A tyrosine stands on a helix of the target, a bacterial oxidative damage protection protein, with charged residues on the neighbouring turns and a proline-containing loop nearby. The binder that faces it is an antibody Fv, its VH and VL chains each numbered sequentially.

Target sequence: MPDVTCVRCGQTRAGFERPPFPGAIGARIVAEVCQSCWGDWLKQQTMLINHYGLNVRDQRAKEFLYGELEKFLFTSAPQS

Starting design: VH: QVQLTESGPGLVAPSQSLSITCTVSGFSLSKDLVHWVRQPPGKGLEWLVVIYANGSADYNSALKSRLSISKDNSKSQVFLKMNSLQTDDTAMYYCARNHSMEYWGQGTTLTVSS VL: DIELTQSPATLSVTPGDSVSLSCRASQSVDDMLHWYQQKSHESPRLLIKYVLLLESGIPSRFSGSGSGTDFTLSINSVETEDFGMYFCQQSEELPLTFGGGTKLEIK

Structure prediction before any mutation:
Amino acid sequence: MPDVTCVRCGQTRAGFERPPFPGAIGARIVAEVCQSCWGDWLKQQTMLINHYGLNVRDQRAKEFLYGELEKFLFTSAPQS
Amino acid sequence: QVQLTESGPGLVAPSQSLSITCTVSGFSLSKDLVHWVRQPPGKGLEWLVVIYANGSADYNSALKSRLSISKDNSKSQVFLKMNSLQTDDTAMYYCARNHSMEYWGQGTTLTVSS
Amino acid sequence: DIELTQSPATLSVTPGDSVSLSCRASQSVDDMLHWYQQKSHESPRLLIKYVLLLESGIPSRFSGSGSGTDFTLSINSVETEDFGMYFCQQSEELPLTFGGGTKLEIK
Repeated sequence: MPDVTCVRCGQTRAGFERPPFPGAIGARIVAEVCQSCWGDWLKQQTMLINHYGLNVRDQRAKEFLYGELEKFLFTSAPQS
Repeated sequence: QVQLTESGPGLVAPSQSLSITCTVSGFSLSKDLVHWVRQPPGKGLEWLVVIYANGSADYNSALKSRLSISKDNSKSQVFLKMNSLQTDDTAMYYCARNHSMEYWGQGTTLTVSS
Repeated sequence: DIELTQSPATLSVTPGDSVSLSCRASQSVDDMLHWYQQKSHESPRLLIKYVLLLESGIPSRFSGSGSGTDFTLSINSVETEDFGMYFCQQSEELPLTFGGGTKLEIK
């Protein structure tokens, strides 16, 4: 698997050969995000779903989660 | 806060090359991406290219043979080059930050004319 | 490439009217649809991302709806500062593409 210098954690770790998400967000993840930080997002996503009681088939919940994904991966301070 | 500023030659003859610069502040090019978008006078917006934090790029396929993008993280500058200019390349050229493009520069006008 | 077709091309209204601007995609863009405002001689301004998410600092009279191929930007009680161009943009695939725009003008 190709390495990436992750914009979220700052570490050079295993990245993705194929996007784990569609579209422009997916293209950015392949370029900039490691598998570990993507996994941390999936955990955060689960927490948000449970905390707010989101129905993931609901359009408002989907758009909320897209916004949270952006904040988590691309605007949050690095974590180790 | 976040600021982007485009600069370029203004007027260029057909068949020559464009070189324009986006100077950024309030964020790091090593951690964020930048788009270039153009707008012909009185017309809509056309996305050209994105350069990612790691320096890789994705180009609009319609223009890919004529475009190249690079950057200097230490100078906070992104460089766009377009070859083989024609009159229909006349436009306002903007740089914008992030895949959602919430921050835009003021734009720089390019006129391609004899 | 995904084409975005905006209608109407021009919408003439009186301040206080409520309006809807249409954006239709040539193929599904899921909820990867965003709206921009551009006033004369200004850069585009992001209003709404992912169909529904109002950007910080944007008045609550703006709202979005739709999914897939048919999307709407609504302005409840248009104010004089709202006149200008409105563009939709998709991020479901590269190249990113914009609609041709709707001009909102005073009647």

Nothing here is measured: the structures are predictions, and every effect on binding is judged from them.

That tyrosine is target Y66. In the starting model, VL covers it along with target Q59, K62, E63 and E70, and reaches the stretch from F21 to I25. VH lies mainly against target R28, A31 and E32, and also reaches E70. Each mutant is built on the running best and compared with it.

What does VH A57G do? Predicted binding is stronger, and this mutant becomes the running best. Neither alanine nor glycine at this CDR-H2 position keeps a steady contact with the target. Glycine allows more backbone conformations, but the contacts do not explain the gain.

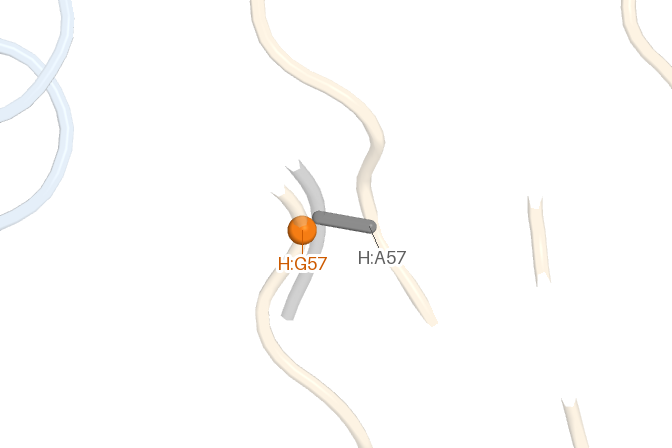
VH A57G has no target residue near enough to draw; in these close-ups, old side chains are gray, new ones orange and target residues blue. In every panel, a dashed line is a polar contact in that particular model; the description keeps to bonds found in a majority of the models.

How does VH L33S + VL M32F + VL L94F fare? The trio strengthens predicted binding and is carried forward. In CDR-L1, VL F32 keeps methionine's packing on target F21 and Y66 and adds P22. In CDR-L3, VL F94 rests on target A24 and A27, which leucine only grazed. In CDR-H1, VH S33 gives up leucine's packing on target R28. VL D30 also loses its hydrogen bond to target Y66, and VL Y50 its packing on I25. The rings plausibly cover this nonpolar patch better, though no single substitution can be credited.

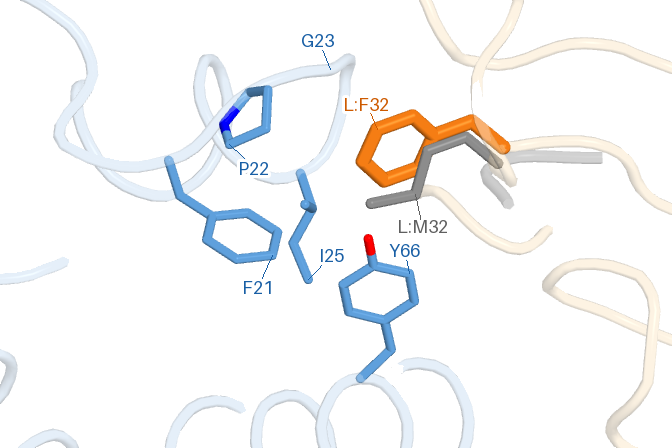
VL M32F is shown with target F21, P22, G23, I25 and Y66.

What follows from VL L52R, in CDR-L2? Binding is predicted to be stronger, making this the running best. Leucine lay against target Q59, R60 and E63. Arginine still packs on R60 and E63 and adds a salt bridge to E63. Nearby, VL D30 regains its hydrogen bond to target Y66 and VL D31 packs on Q59 and Y66, while VL L53 eases off E63. A polar partner for the glutamate seems to outweigh the like charge of target R60.

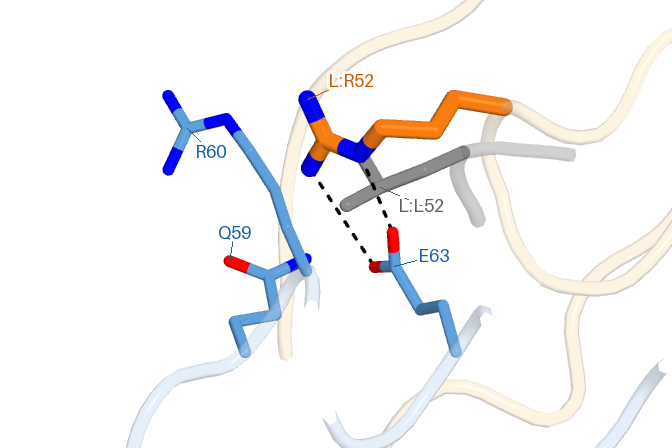
VL L52R is shown with target Q59, R60 and E63.

What happens with VL Y50D, in the same loop? Predicted binding is far weaker, and tyrosine stays. Its ring lies across target Y66 and G67 and against E70, to which it also hydrogen-bonds. The mutant cannot be placed on the target with confidence, so its contacts are unknown. The likely trouble is that aspartate removes a broad surface and brings negative charge toward E70.

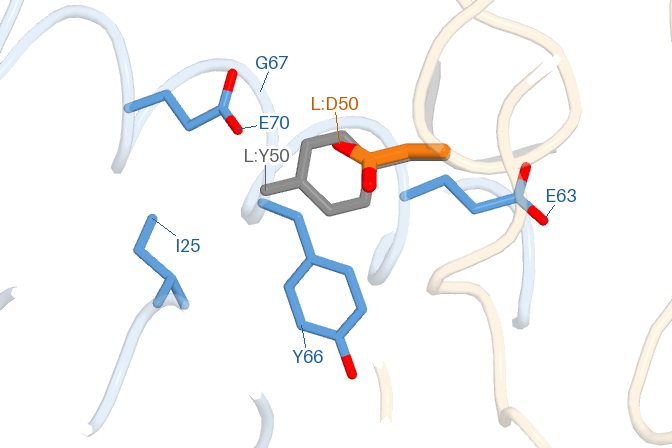
VL Y50D, laid onto the earlier design's pose, is shown with target I25, E63, Y66, G67 and E70.

How does VL R52H compare? Predicted binding is about the same, so arginine remains. Histidine packs on target R60 and E63 as arginine does, and replaces the salt bridge and the nearby like charge with hydrogen bonds to both residues. This suggests that the position benefits from polar pairing without strictly needing a positive charge.

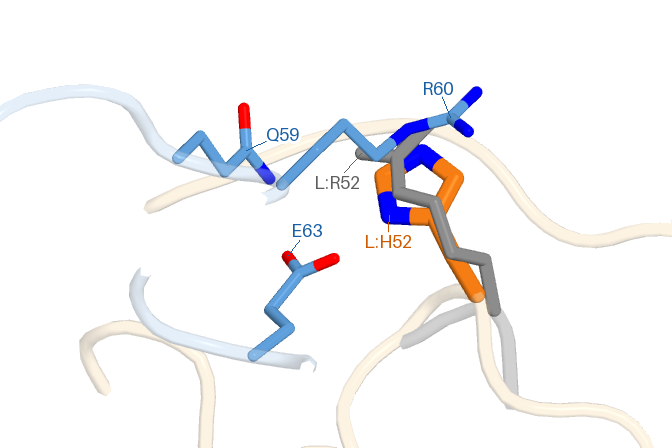
VL R52H is shown with target Q59, R60 and E63.

What comes of VH D58S + VL Y50V + VL R52L? The mutant is far weaker in predicted binding and is dropped. VH D58, in CDR-H2, only brushed target A27, and serine makes no steady contact. VL V50 reaches target Y66 but loses G67 and E70, while VL L52 packs on Q59, R60 and E63 without a salt bridge. VL D30 loses its bonds to target K62 and Y66. New contacts from VH K31 and H99 to target R28 do not compensate. Both VL substitutions remove partners for target glutamates, a probable cause, though their shares cannot be separated.

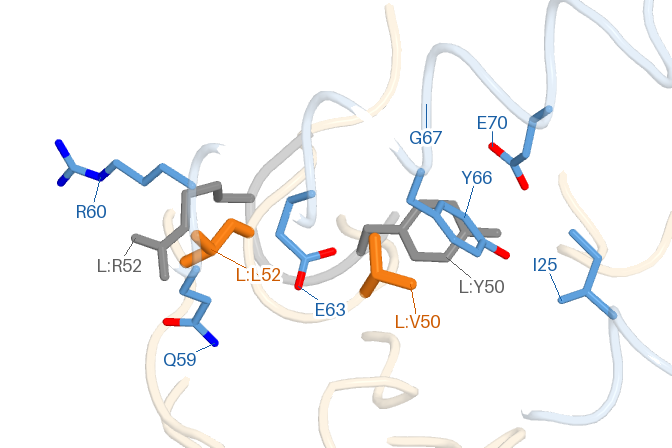
VL R52L + VL Y50V is shown with target I25, Q59, R60, E63, Y66, G67 and E70.

What is the effect of VH H99Q, in CDR-H3? Predicted binding hardly changes, and histidine is kept. It hydrogen-bonds to target R28 and packs on E70 and F74, whereas glutamine holds no steady contact. Those histidine contacts apparently contribute little, a reminder that a residue can touch the target without carrying the interface.

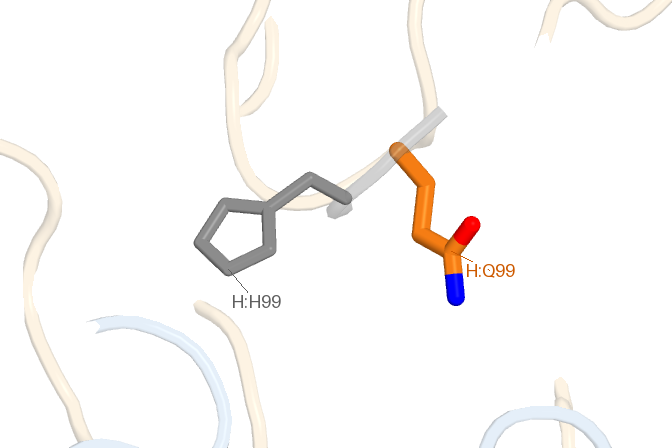
VH H99Q is shown with the old binder laid onto the new pose and no target residue near enough to draw.

What about VL L96E, in CDR-L3? It weakens predicted binding and is set aside. Leucine scarcely reaches target A24, while glutamate packs against it. Closer contact need not help: alanine's methyl group offers a carboxylate no partner, and partly burying that charge may cost more than the packing returns.

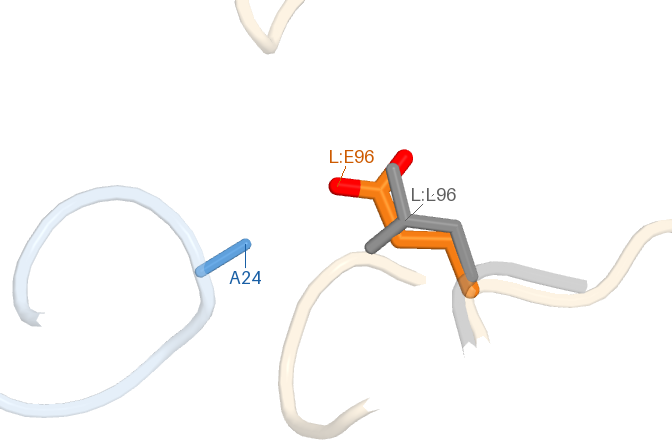
VL L96E is shown with target A24.

Where does VL L53A lead? Predicted binding is weaker, so leucine stays. This CDR-L2 residue only skims target E63 and G67, and alanine loses even that. The salt bridge from VL D31 to target K62 also disappears. Leucine may help position its neighbours, since its direct contacts look too light to explain the result.

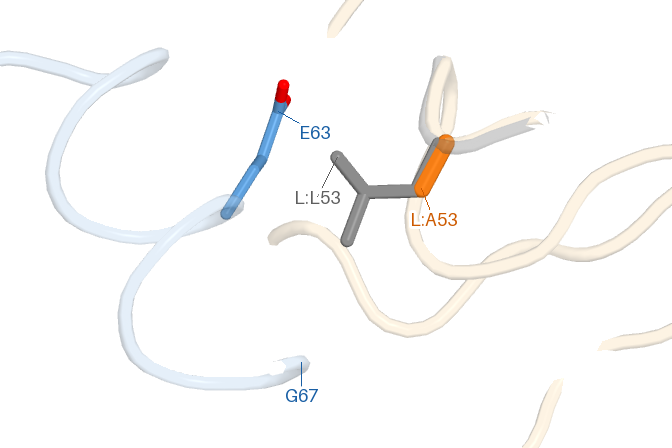
VL L53A is shown with target E63 and G67.

What does VL D31N do in CDR-L1? Stronger binding is predicted, and the mutant becomes the running best. Aspartate forms a salt bridge with target K62 and a hydrogen bond with Q59, but also sits close to the negative E63. Asparagine gives up both bonds and keeps the packing on E63 and Y66. VL D30 gains packing on target Y66, and VH Y52 on A27. Relief of repulsion is the likely benefit, especially as VL D30 still pairs with K62.

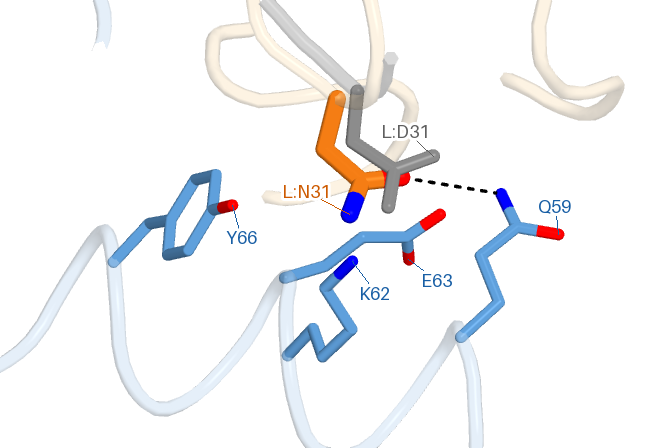
VL D31N is shown with target Q59, K62, E63 and Y66.

How does VL F32R + VL V51M + VL L96F turn out? Predicted binding becomes far weaker, and none of the three is kept. VL F32 spans target F21, P22, G23 and Y66, but arginine retains only Y66. VL M51, in CDR-L2, adds target Q59 to valine's contact with E63, and VL F96 packs on A24 more closely than leucine. VL D30 lets go of target Y66 and VH S33 loses a hydrogen bond to R28, though VH H99 and VL E92 gain contacts. Uncovering the target's nonpolar loop is a plausible cause, but this mutant does not isolate it.

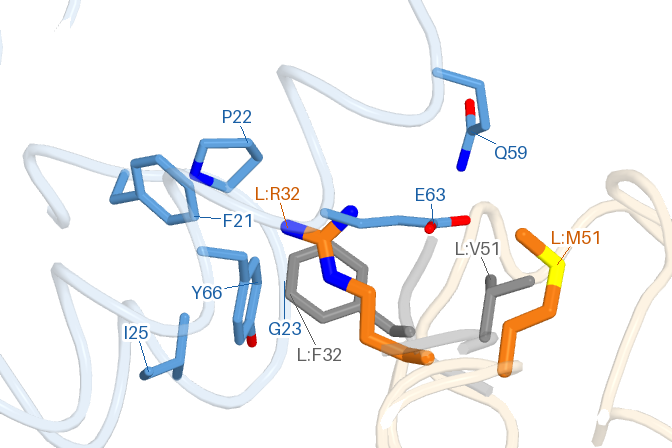
VL F32R + VL V51M is shown with target F21, P22, G23, I25, Q59, E63 and Y66.

What results from VH D32N + VH S33A + VL R52L? Binding is predicted to be far weaker, leaving the running best in place. In CDR-H1, VH D32 forms a salt bridge and VH S33 a hydrogen bond with target R28, which their replacements merely brush. VL L52 keeps its packing but cannot pair with target E63, and VL V51 loses contact with that residue. VH H99 picks up target R28 and E70 without rescuing the mutant. Stripping polar partners from both sides of the site probably accounts for the loss.

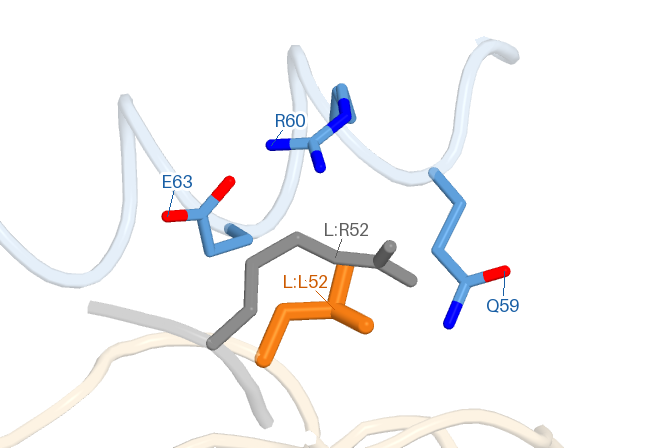
VL R52L is shown with target Q59, R60 and E63.

How does VH N98D + VH S100E + VL N31T compare? Predicted binding stays roughly level, and the mutant is not adopted. In CDR-H3, VH D98 turns a glancing contact with target R28 into a salt bridge, while VH E100 exchanges serine's hydrogen bond to target E70 for a like-charge encounter. VL T31, neutral like asparagine, keeps target E63 and Y66 and adds Q59, as VL D30 loses packing on Y66. The favorable and unfavorable charges may cancel.

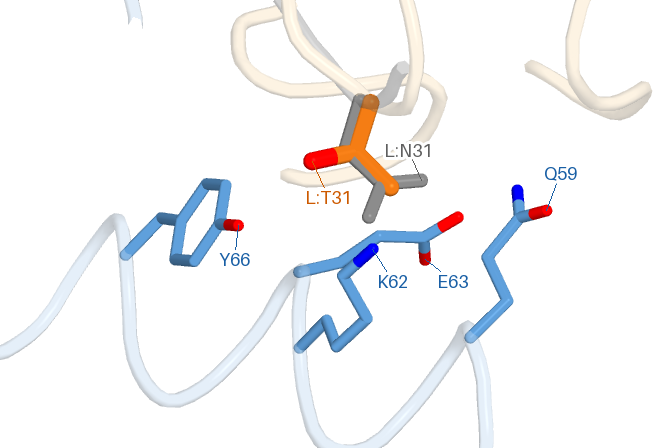
VL N31T is shown with target Q59, K62, E63 and Y66.

What happens with VH G26R + VH S56A + VL K49D? The combination weakens predicted binding and is discarded. VH R26, in CDR-H1, just reaches target P78 where glycine had no steady contact, and VH A56, in CDR-H2, loses serine's faint touch on target A31. The framework residue VL K49 forms a salt bridge with target E70, whereas aspartate sets like charge beside it. VH D32 and H99 gain hydrogen bonds to target S76 and E70 respectively, and VL D30 loses packing on Y66. The charge reversal is the likeliest cause, though it is not tested alone.

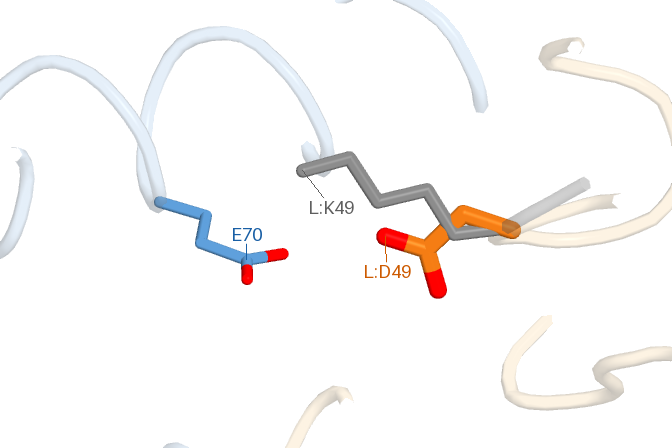
VL K49D is shown with target E70.

What does VL K49Y bring? Predicted binding is far weaker, so lysine stays. No reliable bound arrangement emerges for the mutant. Tyrosine cannot reproduce lysine's salt bridge to target E70, and its bulk may fit poorly here. Together with the aspartate mutant, this points to a preference for positive charge.

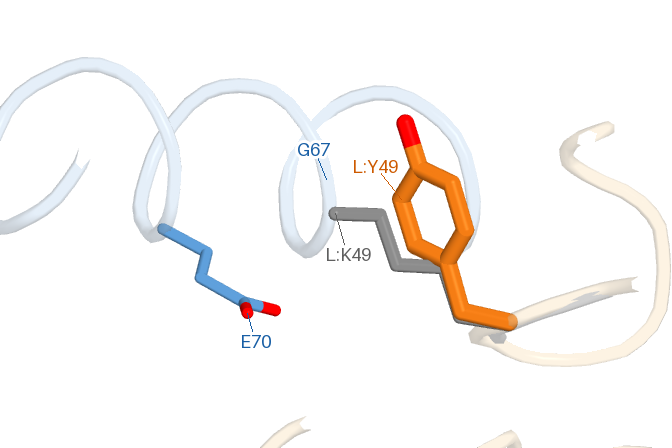
VL K49Y, laid onto the earlier design's pose, is shown with target G67 and E70.

What is the effect of VL S91T, in CDR-L3? Predicted binding is essentially unchanged, and serine remains. Both residues hydrogen-bond to target A24 backbone to backbone, which may be why the extra methyl group matters little. VH S33 loses its hydrogen bond to target R28 without evident cost, so that bond alone seems dispensable.

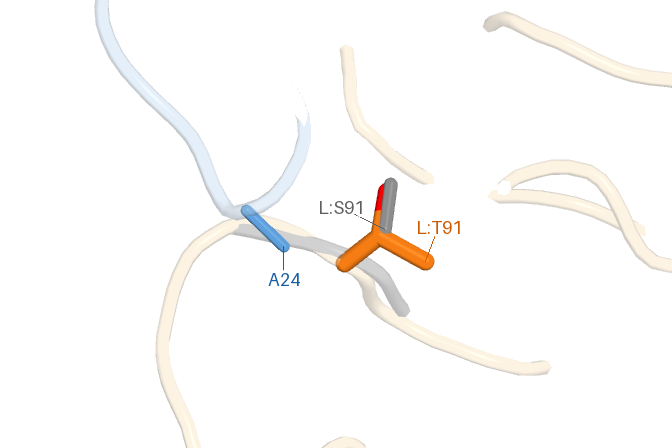
VL S91T is shown with target A24.

The best design overall carries VH L33S + VH A57G + VL D31N + VL M32F + VL L52R + VL L94F. Its predicted binding is far stronger than that of the starting design, and its interface is modelled with confidence.

Final design: VH: QVQLTESGPGLVAPSQSLSITCTVSGFSLSKDSVHWVRQPPGKGLEWLVVIYANGSGDYNSALKSRLSISKDNSKSQVFLKMNSLQTDDTAMYYCARNHSMEYWGQGTTLTVSS VL: DIELTQSPATLSVTPGDSVSLSCRASQSVDNFLHWYQQKSHESPRLLIKYVRLLESGIPSRFSGSGSGTDFTLSINSVETEDFGMYFCQQSEEFPLTFGGGTKLEIK

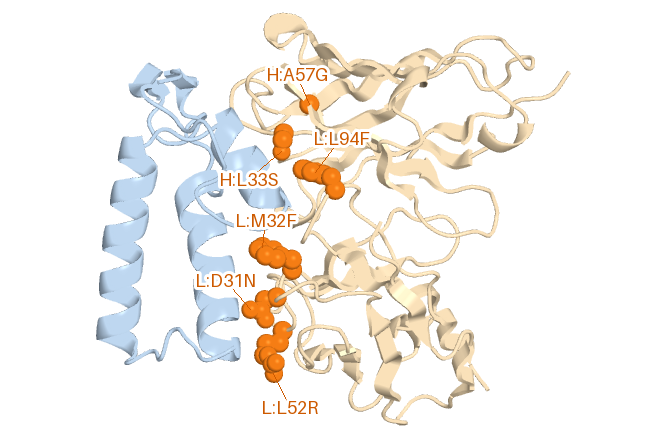
The final complex is shown with the target pale blue, the binder pale orange and the side chains that differ from the start as orange spheres.

The predictions favor a binder that covers target Y66 and gives the neighbouring glutamates polar partners. Target E70 is best met by lysine at VL 49 and tyrosine at VL 50, whose ring also lies over Y66 and G67. Target E63 suits arginine or histidine at VL 52 and a neutral residue such as asparagine at VL 31, with leucine retained at VL 53 and aspartate at VL 30 pairing with target K62.

With less certainty, because these positions changed only in combinations, the predictions favor phenylalanine at VL 32 over target F21 to G23, phenylalanine at VL 94 over A24 and A27, and aspartate at VH 32 facing R28. Glycine at VH 57 is favored for reasons the contacts do not reveal, while VH 99 and VL 91 tolerate the replacements tried. The choices to avoid are negative charge on VL beside target E63 or E70, an unpaired charge against A24, and any loss of the lysine and tyrosine that meet E70.